# Antibody replacements against a thioredoxin family protein

The target is a thioredoxin family protein from Alcaligenaceae: MLIQNPSHHASTIANKLHDPDVWLVACYCAQWCGTCKEYFDAFKELSHRFPKHLFVWVDIEDDPELLDDIDIENFPTLLIQIEGKNHFFGTMLPYISHLERILQSIRPTDPARPDGPAAFTRLIQQA

The starting antibody Fv, numbered sequentially along each chain: VH: EVKLQESGPSLVKPSQTLSLTCSVTGDSIENLMWSWIRQFPGNRLEYMGFVDTLGYASYNPSLKSRISITRDTSKNQYYLDLNSVTTEDTAVYYCANVYGKYWGQGTTVTVSS VL: DIELTQSPATLSVTPGNSVSISCRASQSLDRSSRGAFLFWYQQKSHESPRLLIKYKSILESGIPSRFSGSGSGTDFTLSINSVETEDLAVYFCQQRLKGKVTFGGGTKLEIK

In silico complex, binder last:
């Protein structure tokens, strides 16, 4: 499932992420960036191959609260949260196979990462 | 540490094309977005445009018919071409990443007969 | 295009005193309750610009805490608390709304 304009879908996002088997996969991008336009199509396509998980497209100008005071310096920047804890946060080269490989390699029992934004459900309530 | 250095001619004749190179060291140019900014006599700054991580460019509308920003990832360089220059294009030209954290030292270009 | 108007054009101050530099935008730069797409740069003589303040109020890494930014809507302020002699420079505001970048005309800070 792919959600754009996440601030308009806060209750849907919160309800989906109550299930611990549903991962958040968020992409931070900007509409004025040509790389972002190309990456969106690939991100949408990938979301169909992981139908259990919640894919979210975050425009940094439309939903800046979802960045949690973190500087997003390049695009695409990806966030993967499991049960509100960060399992990936960082900029990637704009090749969707890199994201797919990360999604296939993550184990829910892996240690959470100490860096990155707070739980997405918490940030979206503040939006 | 990322470093940028502009290079190119210091003098260009009216109606010609101004061509500048920015050489980047300390990171691959594929990892950031890169811009050109110029500073006119009297300190006014003008953002000219940028090239993103896949090489798509975006330009200041006031320059759109005359400007091209391109890159060569094998040389770790990106470029400015400004066509049909006039004396009003006399400025210091800077390369910088889009976020504004890294700047070159600037290169002075004079457009004169 | 979003026009940025800075005032004053020139400001003279004794070291240890505080100053404020104004930037007014021709339209609102606010995108959320958190901040605005307004940035501040310092340019010392014969140097390239240096990023000071991001998103209205966030200090860039390595910038002294005597610099701060504030404002909302169309009106923004760079404040320098306890000015030091090394702060002699021209200061520029910049906006980046919708990826369309413009700069203010600059404010020259002179130290007496």
């Amino acid at each position: 499932m792919l959600i754009q304009n996440p601030s308009h879908h806060a209750s849907t996002i919160a309800n989906k992420l109550h299930d611990p088997d549903v991962w958040l996969v968020a992409c931070y991008c900007a509409q004025w960036c040509g790389t972002c336009k190309e990456y969106f199509d690939a991100f949408k396509e990938l979301s169909h191959r992981f139908p259990k998980h919640l894919f979210v497209w975050v425009d940094i100008e439309d939903d800046p609260e979802l960045l949690d005071d973190i500087d997003i310096e390049n695009f695409p920047t990806l966030l993967i949260q499991i049960e509100g804890k960060n399992h990936f946060f960082g900029t990637m080269l704009p090749y969707i196979s890199h994201l797919e490989r990360i999604l296939q390699s993550i184990r829910p029992t892996d240690p959470a990462r100490p860096d990155g934004p707070a739980a997405f459900t918490r940030l979206i309530q503040q939006a | 540490e990322v470093k940028l250095q502009e290079s190119g001619p210091s003098l260009v004749k009216p109606s010609q094309t101004l061509s500048l190179t920015c050489s980047v060291t300390g990171d691959s140019i594929e990892n950031l977005m890169w811009s050109w900014i110029r500073q006119f006599p009297g300190n006014r700054l003008e953002y000219m445009g940028f090239v993103d991580t896949l090489g798509y460019a975006s330009y200041n509308p006031s320059l759109k018919s005359r400007i091209s920003i391109t890159r060569d990832t094998s040389k770790n360089q990106y470029y400015l071409d400004l066509n049909s220059v006039t004396t009003e294009d006399t400025a210091v030209y800077y390369c910088a990443n889009v976020y504004g954290k890294y700047w070159g030292q600037g290169t002075t270009v004079t457009v004169s007969s | 295009d979003i026009e940025l108007t800075q005032s004053p054009a020139t400001l003279s101050v004794t070291p240890g005193n505080s100053v404020s530099i104004s930037c007014r935008a021709s339209q609102s730069l606010d995108r959320s309750s958190r901040g605005a797409f307004l940035f501040w740069y310092q340019q010392k003589s014969h140097e390239s610009p240096r990023l000071l303040i991001k998103y209205k109020s966030i200090l860039e890494s390595g910038i002294p805490s005597r610099f701060s930014g504030s404002g909302s809507g169309t009106d923004f302020t760079l404040s320098i608390n306890s000015v030091e002699t090394e702060d002699l420079a021209v200061y520029f505001c910049q906006q980046r709304l919708k990826g369309k970048v413009t700069f203010g005309g600059g404010t020259k800070l002179e130290i007496k």

All structures and binding effects here come from calculation rather than experiment.

## Heavy-chain L32->N + T53->S

Heavy-chain L32 grazes target N74, and heavy-chain T53 hydrogen-bonds to target T35. The pair is predicted to strengthen binding and becomes the incumbent, the design on which further variants are built. The asparagine lightly touches target E73 and N74, while the serine hydrogen-bonds to the target F75 backbone. That bond may help, but neither replacement is isolated.

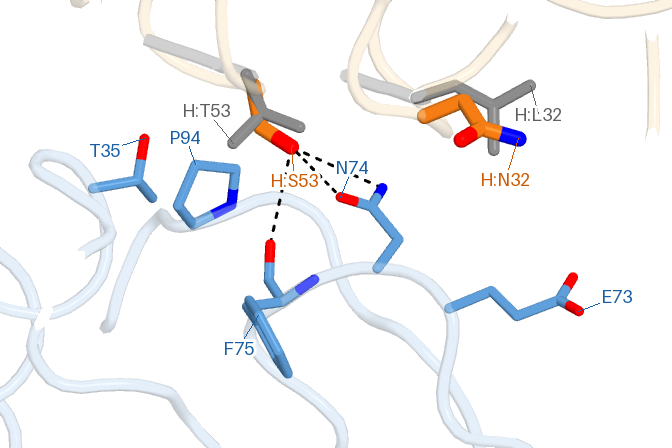
Heavy-chain L32->N + T53->S with target T35, E73, N74 and F75; old side chains are gray, new ones orange and target residues blue. Each close-up shows one of several predicted models, with close polar atoms joined by dashes; a bond that most other predictions lack is treated as absent in the text.

## Heavy-chain L54->Y + light-chain F37->L

Heavy-chain L54 lies against target T35, E38, P94 and Y95, its backbone hydrogen-bonded to T35. Light-chain F37 rests on target E61. The calculation strongly disfavors this variant. The new leucine still reaches E61, but the tyrosine loses the E38 contact and the T35 bond. The bond from heavy-chain D52 to the target G34 backbone also goes, suggesting that the ring unsettles a closely fitted loop.

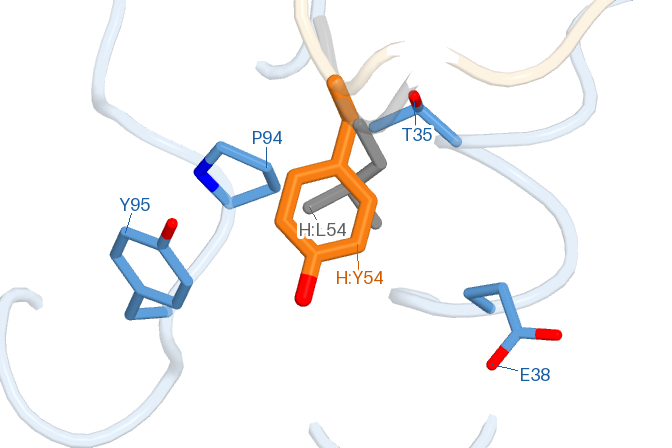
Heavy-chain L54->Y with target T35, E38, P94 and Y95.

## Heavy-chain S53->N

Heavy-chain S53 hydrogen-bonds to the target F75 backbone. Asparagine here is predicted to weaken binding greatly. No reliable bound structure emerges, so the position appears sensitive but contacts cannot say why.

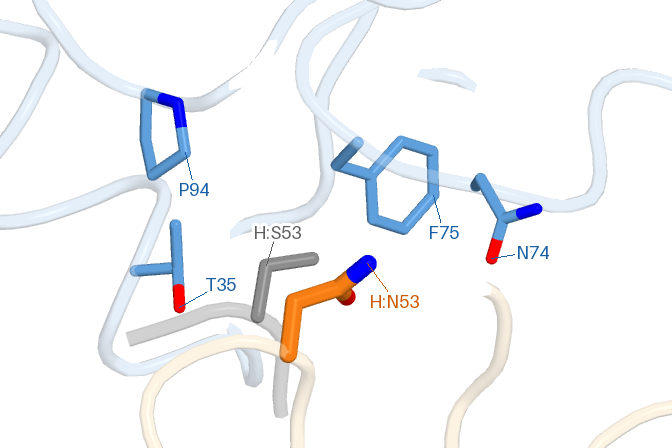
Heavy-chain S53->N with target T35, N74, F75 and P94.

## Heavy-chain S53->R + light-chain S32->Q

Both serines make hydrogen bonds, heavy-chain S53 to the target F75 backbone and light-chain S32 to target E65. The replacements are predicted to be tolerated, without gain, and the incumbent stays. Arginine bonds to the target backbone at F75 and M92, and glutamine lies against target D62. Size alone is therefore unlikely to explain the asparagine result.

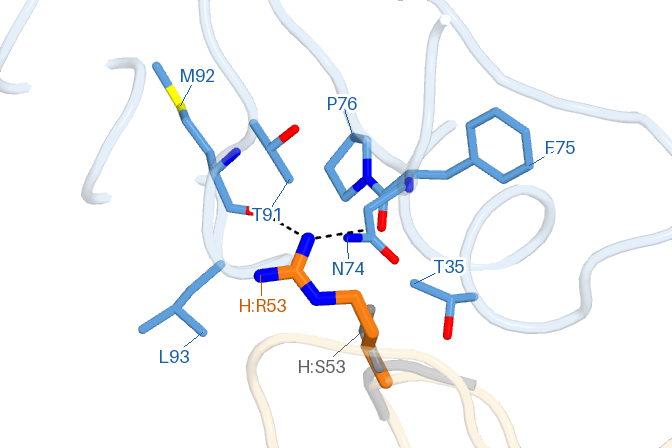
Heavy-chain S53->R with target T35, F75 and M92.

## Heavy-chain Y56->W + light-chain R31->Y

Heavy-chain Y56 covers target G34, T35 and E38 and hydrogen-bonds to E38, while light-chain R31 brushes target P64. The variant comes out behind in the prediction. Tryptophan keeps the bond but leaves T35, and the new tyrosine settles against P64. The cost may be that lost packing, or the loss of positive charge beside an acidic surface.

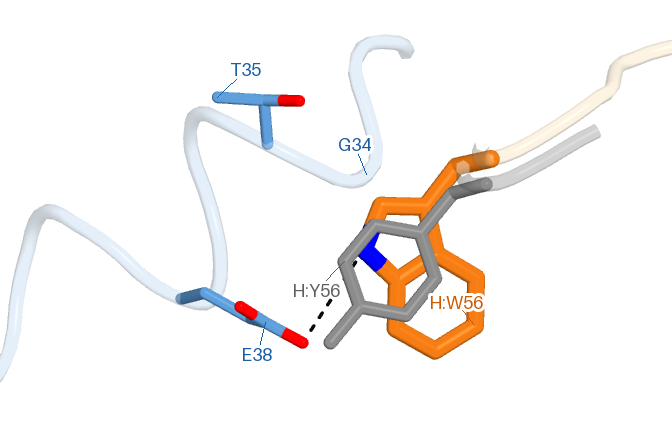
Heavy-chain Y56->W with target G34, T35 and E38.

## Heavy-chain N32->M + light-chain G99->S

Heavy-chain N32 only skims target E73 and N74, as light-chain G99 does target W32 and E61. Together the replacements are predicted to destabilize the complex severely. There is no dependable structure to interpret, and either could be responsible.

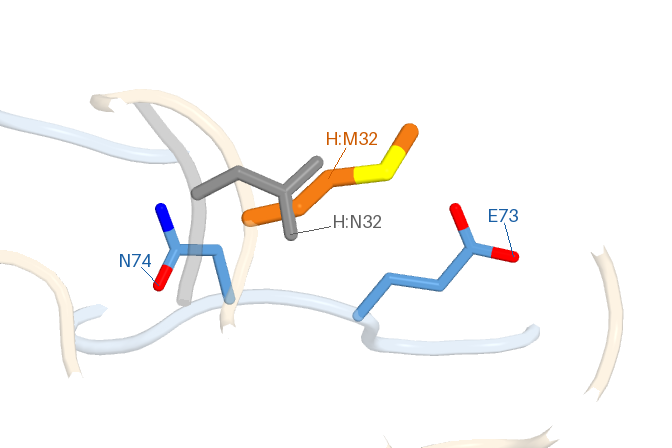
Heavy-chain N32->M with target E73 and N74.

## Heavy-chain S53->G + light-chain R34->L

Heavy-chain S53 bonds to the target F75 backbone, and light-chain R34 forms a salt bridge with target D69. This variant is predicted to weaken binding. Glycine scarcely reaches target T35 and P94, and leucine rests on target E65. Losing either polar interaction could account for the result.

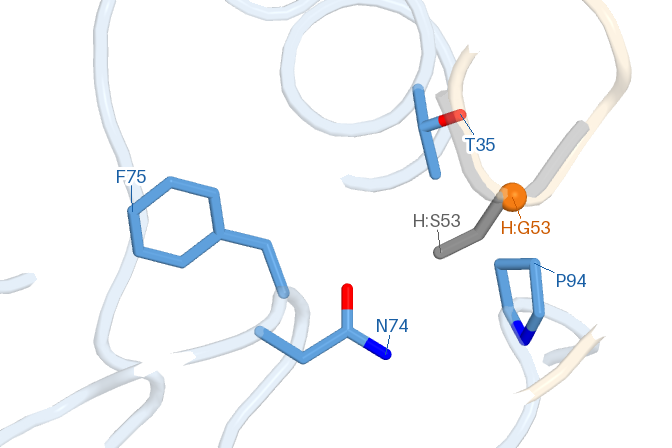
Heavy-chain S53->G with target T35, F75 and P94.

## Heavy-chain S53->N + Y56->W

Heavy-chain S53 holds the target F75 backbone, and heavy-chain Y56 meets target G34, T35 and E38. The combination is predicted to be very damaging and yields no trustworthy structure. Asparagine alone behaves similarly, so it is probably sufficient to cause the loss.

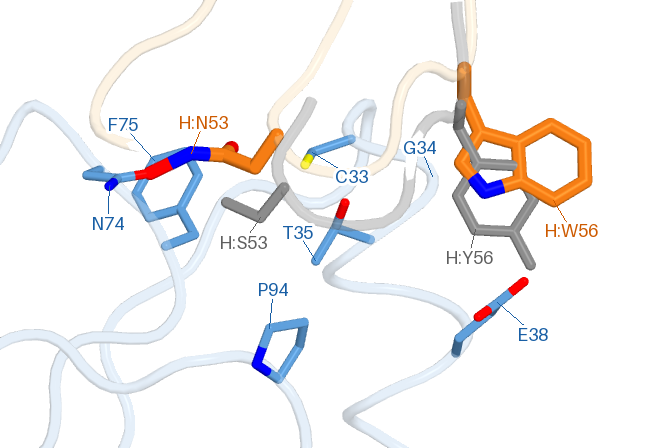
Heavy-chain S53->N + Y56->W with target G34, T35, E38 and F75.

## Heavy-chain Y99->M

Heavy-chain Y99, in CDR-H3, leans on target E73. The calculation favors methionine, and this variant becomes the incumbent. The new side chain reaches both E73 and target F75, perhaps because it is flexible enough to fit where a ring cannot. Salt bridges also appear from heavy-chain K101 to target E73 and from light-chain R31 to target D62.

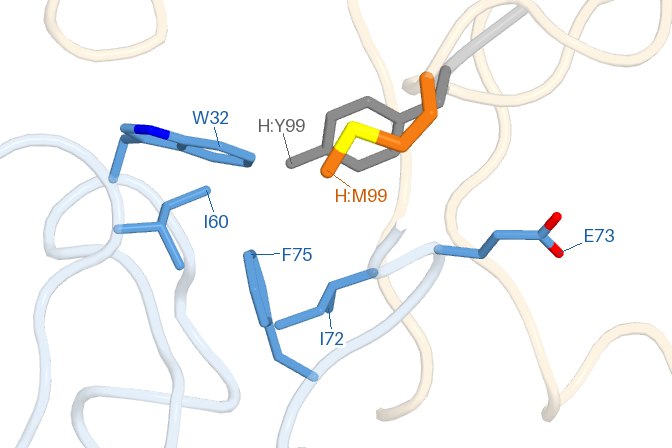
Heavy-chain Y99->M with target W32, E73 and F75.

## Light-chain R34->K + F37->R

Light-chain R34 contacts target E65 and pairs with target D69, while light-chain F37 rests on target E61. The variant falls far behind in the prediction. The new arginine forms salt bridges with target D59, E61 and D62, but the lysine leaves E65 and D69 for target A127. Heavy-chain contacts with target Y95 and E73 also go, suggesting that the new charge pairs come with a poorer overall fit.

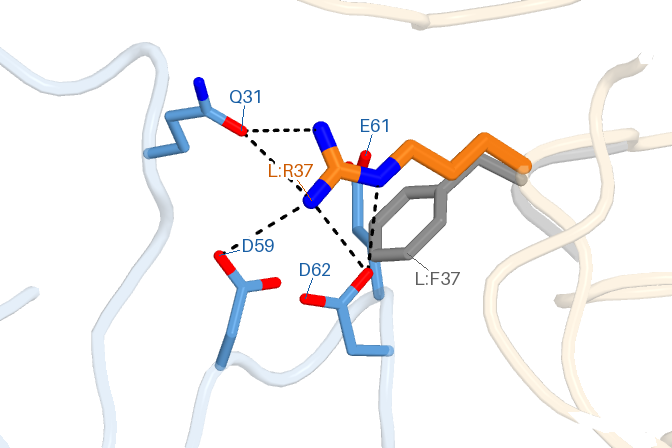
Light-chain F37->R with target D59, E61 and D62, the old binder overlaid on the new pose.

## Heavy-chain N31->Y + light-chain G99->F

The backbone of heavy-chain N31 hydrogen-bonds to target N74, and light-chain G99 grazes target W32 and E61. These replacements are predicted to stabilize the complex, and both join the incumbent. Tyrosine spreads over target T91, M92 and L93, while phenylalanine meets target W32, which heavy-chain M99 now also touches. Burial of more nonpolar surface is a likely reason, though the credit cannot be divided.

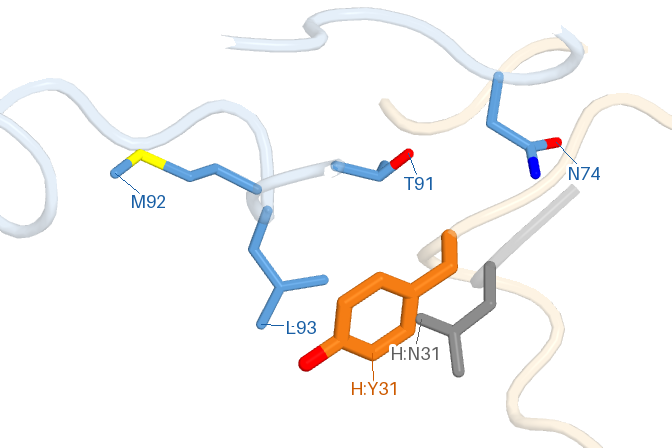
Heavy-chain N31->Y with target N74, T91, M92 and L93.

## Heavy-chain M33->L + light-chain S32->T

Heavy-chain M33 sits against target W32 and F75, and light-chain S32 now bonds to the target D62 backbone. Predicted binding is about unchanged, so the incumbent stays. Leucine keeps both aromatic contacts and adds target C33, while threonine loses the bond. The effects may be small, or may cancel.

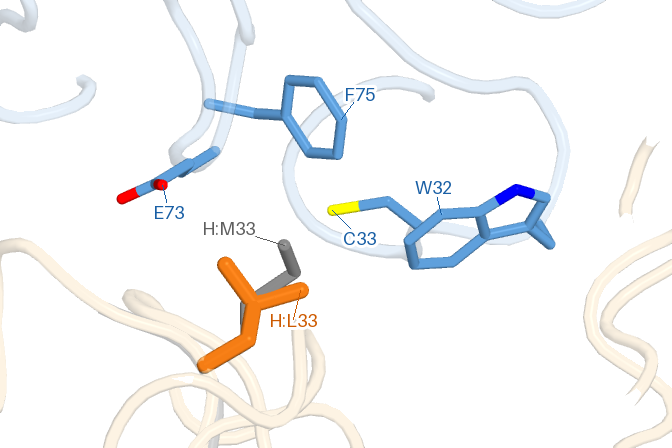
Heavy-chain M33->L with target W32, C33 and F75.

## Light-chain S32->T + L97->H

Light-chain S32 bonds to the target D62 backbone, whereas light-chain L97 has no lasting target contact. The calculation disfavors the pair. Threonine trades the bond for packing against target P64, and histidine stays off the target. Since the previous variant tolerates this threonine, histidine may be acting indirectly through the shape of CDR-L3.

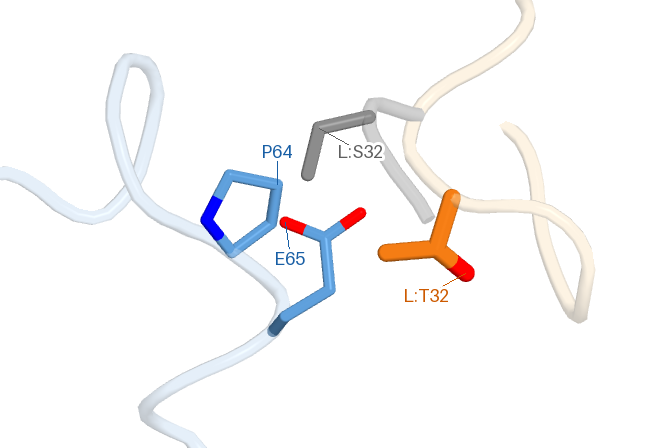
Light-chain S32->T with target P64 and E65, the old binder overlaid on the new pose.

## Heavy-chain Y56->L

Heavy-chain Y56 covers target G34, T35 and E38 and hydrogen-bonds to E38. Leucine is predicted to be tolerated but does not displace the incumbent. It lies against G34 and E38 without the hydrogen bond, which therefore seems dispensable.

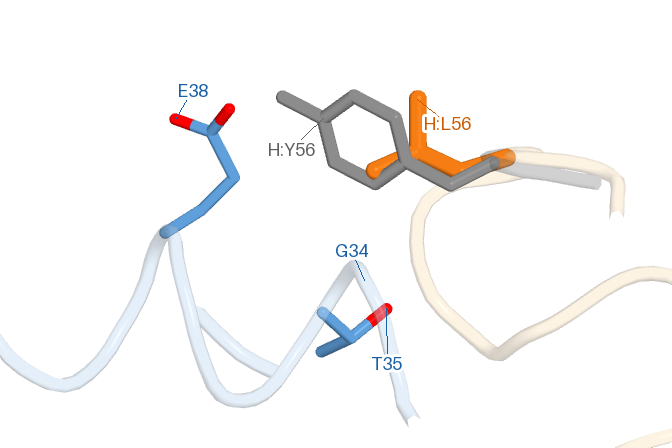
Heavy-chain Y56->L with target G34, T35 and E38.

## Light-chain R31->G + R96->H

Light-chain R31 now bonds to the target I60 backbone and lies along target P64, while light-chain R96 brushes target E61. The variant is predicted to weaken binding sharply. Glycine makes no persistent contact, histidine still only brushes E61, and light-chain S32 loses its bond to target D62. Both the lost contacts and the reduced positive charge near this acidic loop may contribute.

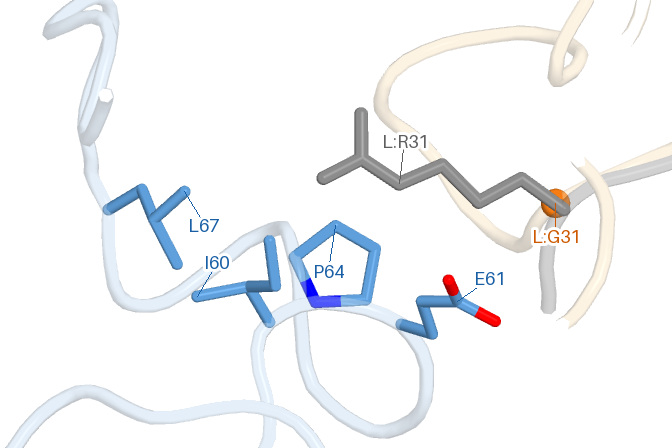
Light-chain R31->G with target I60, E61 and P64.

## Light-chain F37->S + L97->H

Light-chain F37 rests on target E61, and light-chain L97 has no regular partner on the target. This variant comes out far behind in the prediction. Neither new residue keeps contact with the target, and hydrogen bonds disappear from heavy-chain S53 to target F75 and from light-chain S33 to target E65. The ring may help seat the wider interface, although histidine could share the blame.

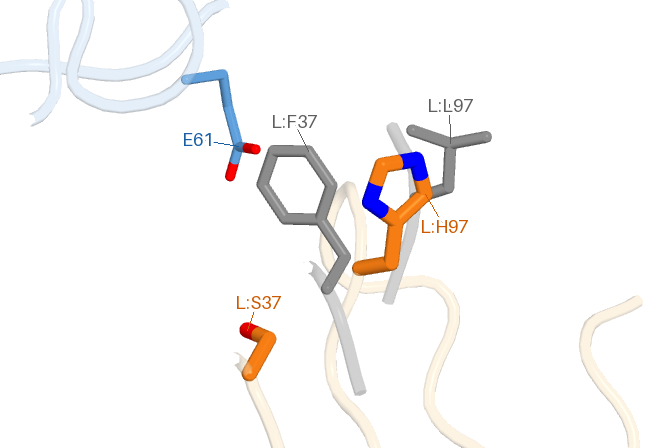
Light-chain F37->S + L97->H with target E61.

## Heavy-chain M33->L + Y56->K

Heavy-chain M33 touches target W32 and F75, and heavy-chain Y56 covers target G34, T35 and E38. The pair is predicted to be damaging. Leucine retains both aromatic contacts. Lysine forms a salt bridge with E38 but leaves T35, and heavy-chain L54 loses its E38 contact. The charge pair may not repay the lost packing and the cost of shedding water.

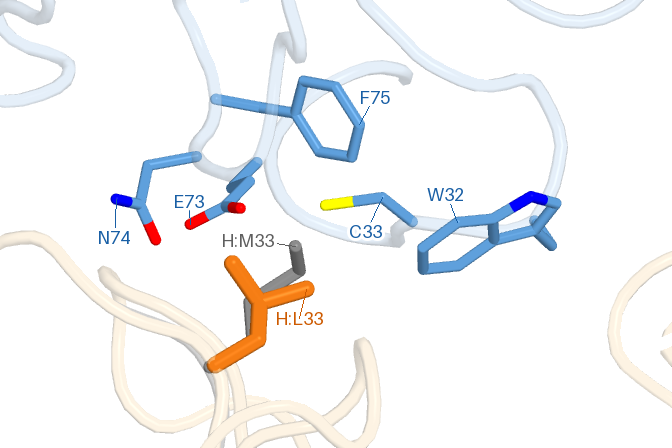
Heavy-chain M33->L with target W32, C33 and F75.

## The final design

The best design carries heavy-chain N31->Y + L32->N + T53->S + Y99->M and light-chain G99->F: VH: EVKLQESGPSLVKPSQTLSLTCSVTGDSIEYNMWSWIRQFPGNRLEYMGFVDSLGYASYNPSLKSRISITRDTSKNQYYLDLNSVTTEDTAVYYCANVMGKYWGQGTTVTVSS VL: DIELTQSPATLSVTPGNSVSISCRASQSLDRSSRGAFLFWYQQKSHESPRLLIKYKSILESGIPSRFSGSGSGTDFTLSINSVETEDLAVYFCQQRLKFKVTFGGGTKLEIK

It comes out far ahead of the start in the prediction, and its interface is modelled with moderate confidence.

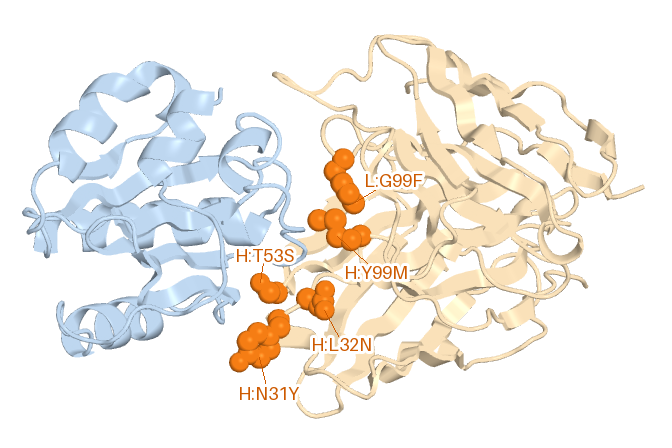
The final complex, with the target pale blue, the binder pale orange and side chains that differ from the start as orange spheres.

## What this target wants from a binder

The predictions favor nonpolar side chains around target W32, supplied by heavy-chain M33, F50, V98 and M99 and light-chain F99. They also favor the design that lays heavy-chain Y31 across target T91, M92 and L93. Of the retained replacements, only heavy-chain Y99->M has its predicted benefit isolated.

Around target G34, T35 and E38, they favor keeping the hydrogen bonds of heavy-chain D52 and the packing of heavy-chain L54. Heavy-chain position 53 appears to want a side chain that bonds to the target F75 backbone, as serine and arginine do, and asparagine is strongly disfavored there. Heavy-chain position 56 accepts tyrosine or leucine, whereas variants carrying tryptophan or lysine fall behind.

Along the acidic stretch from target E61 to D71, the predictions favor keeping basic light-chain R31, R34 and K54, the hydrogen-bonding light-chain S32 and S33, and the ring of light-chain F37. Every variant that replaces one of these arginines or that ring is disfavored, though each contains two replacements. Giving up established packing for new salt bridges is also best avoided, since the variants that make this trade lose ground in the prediction.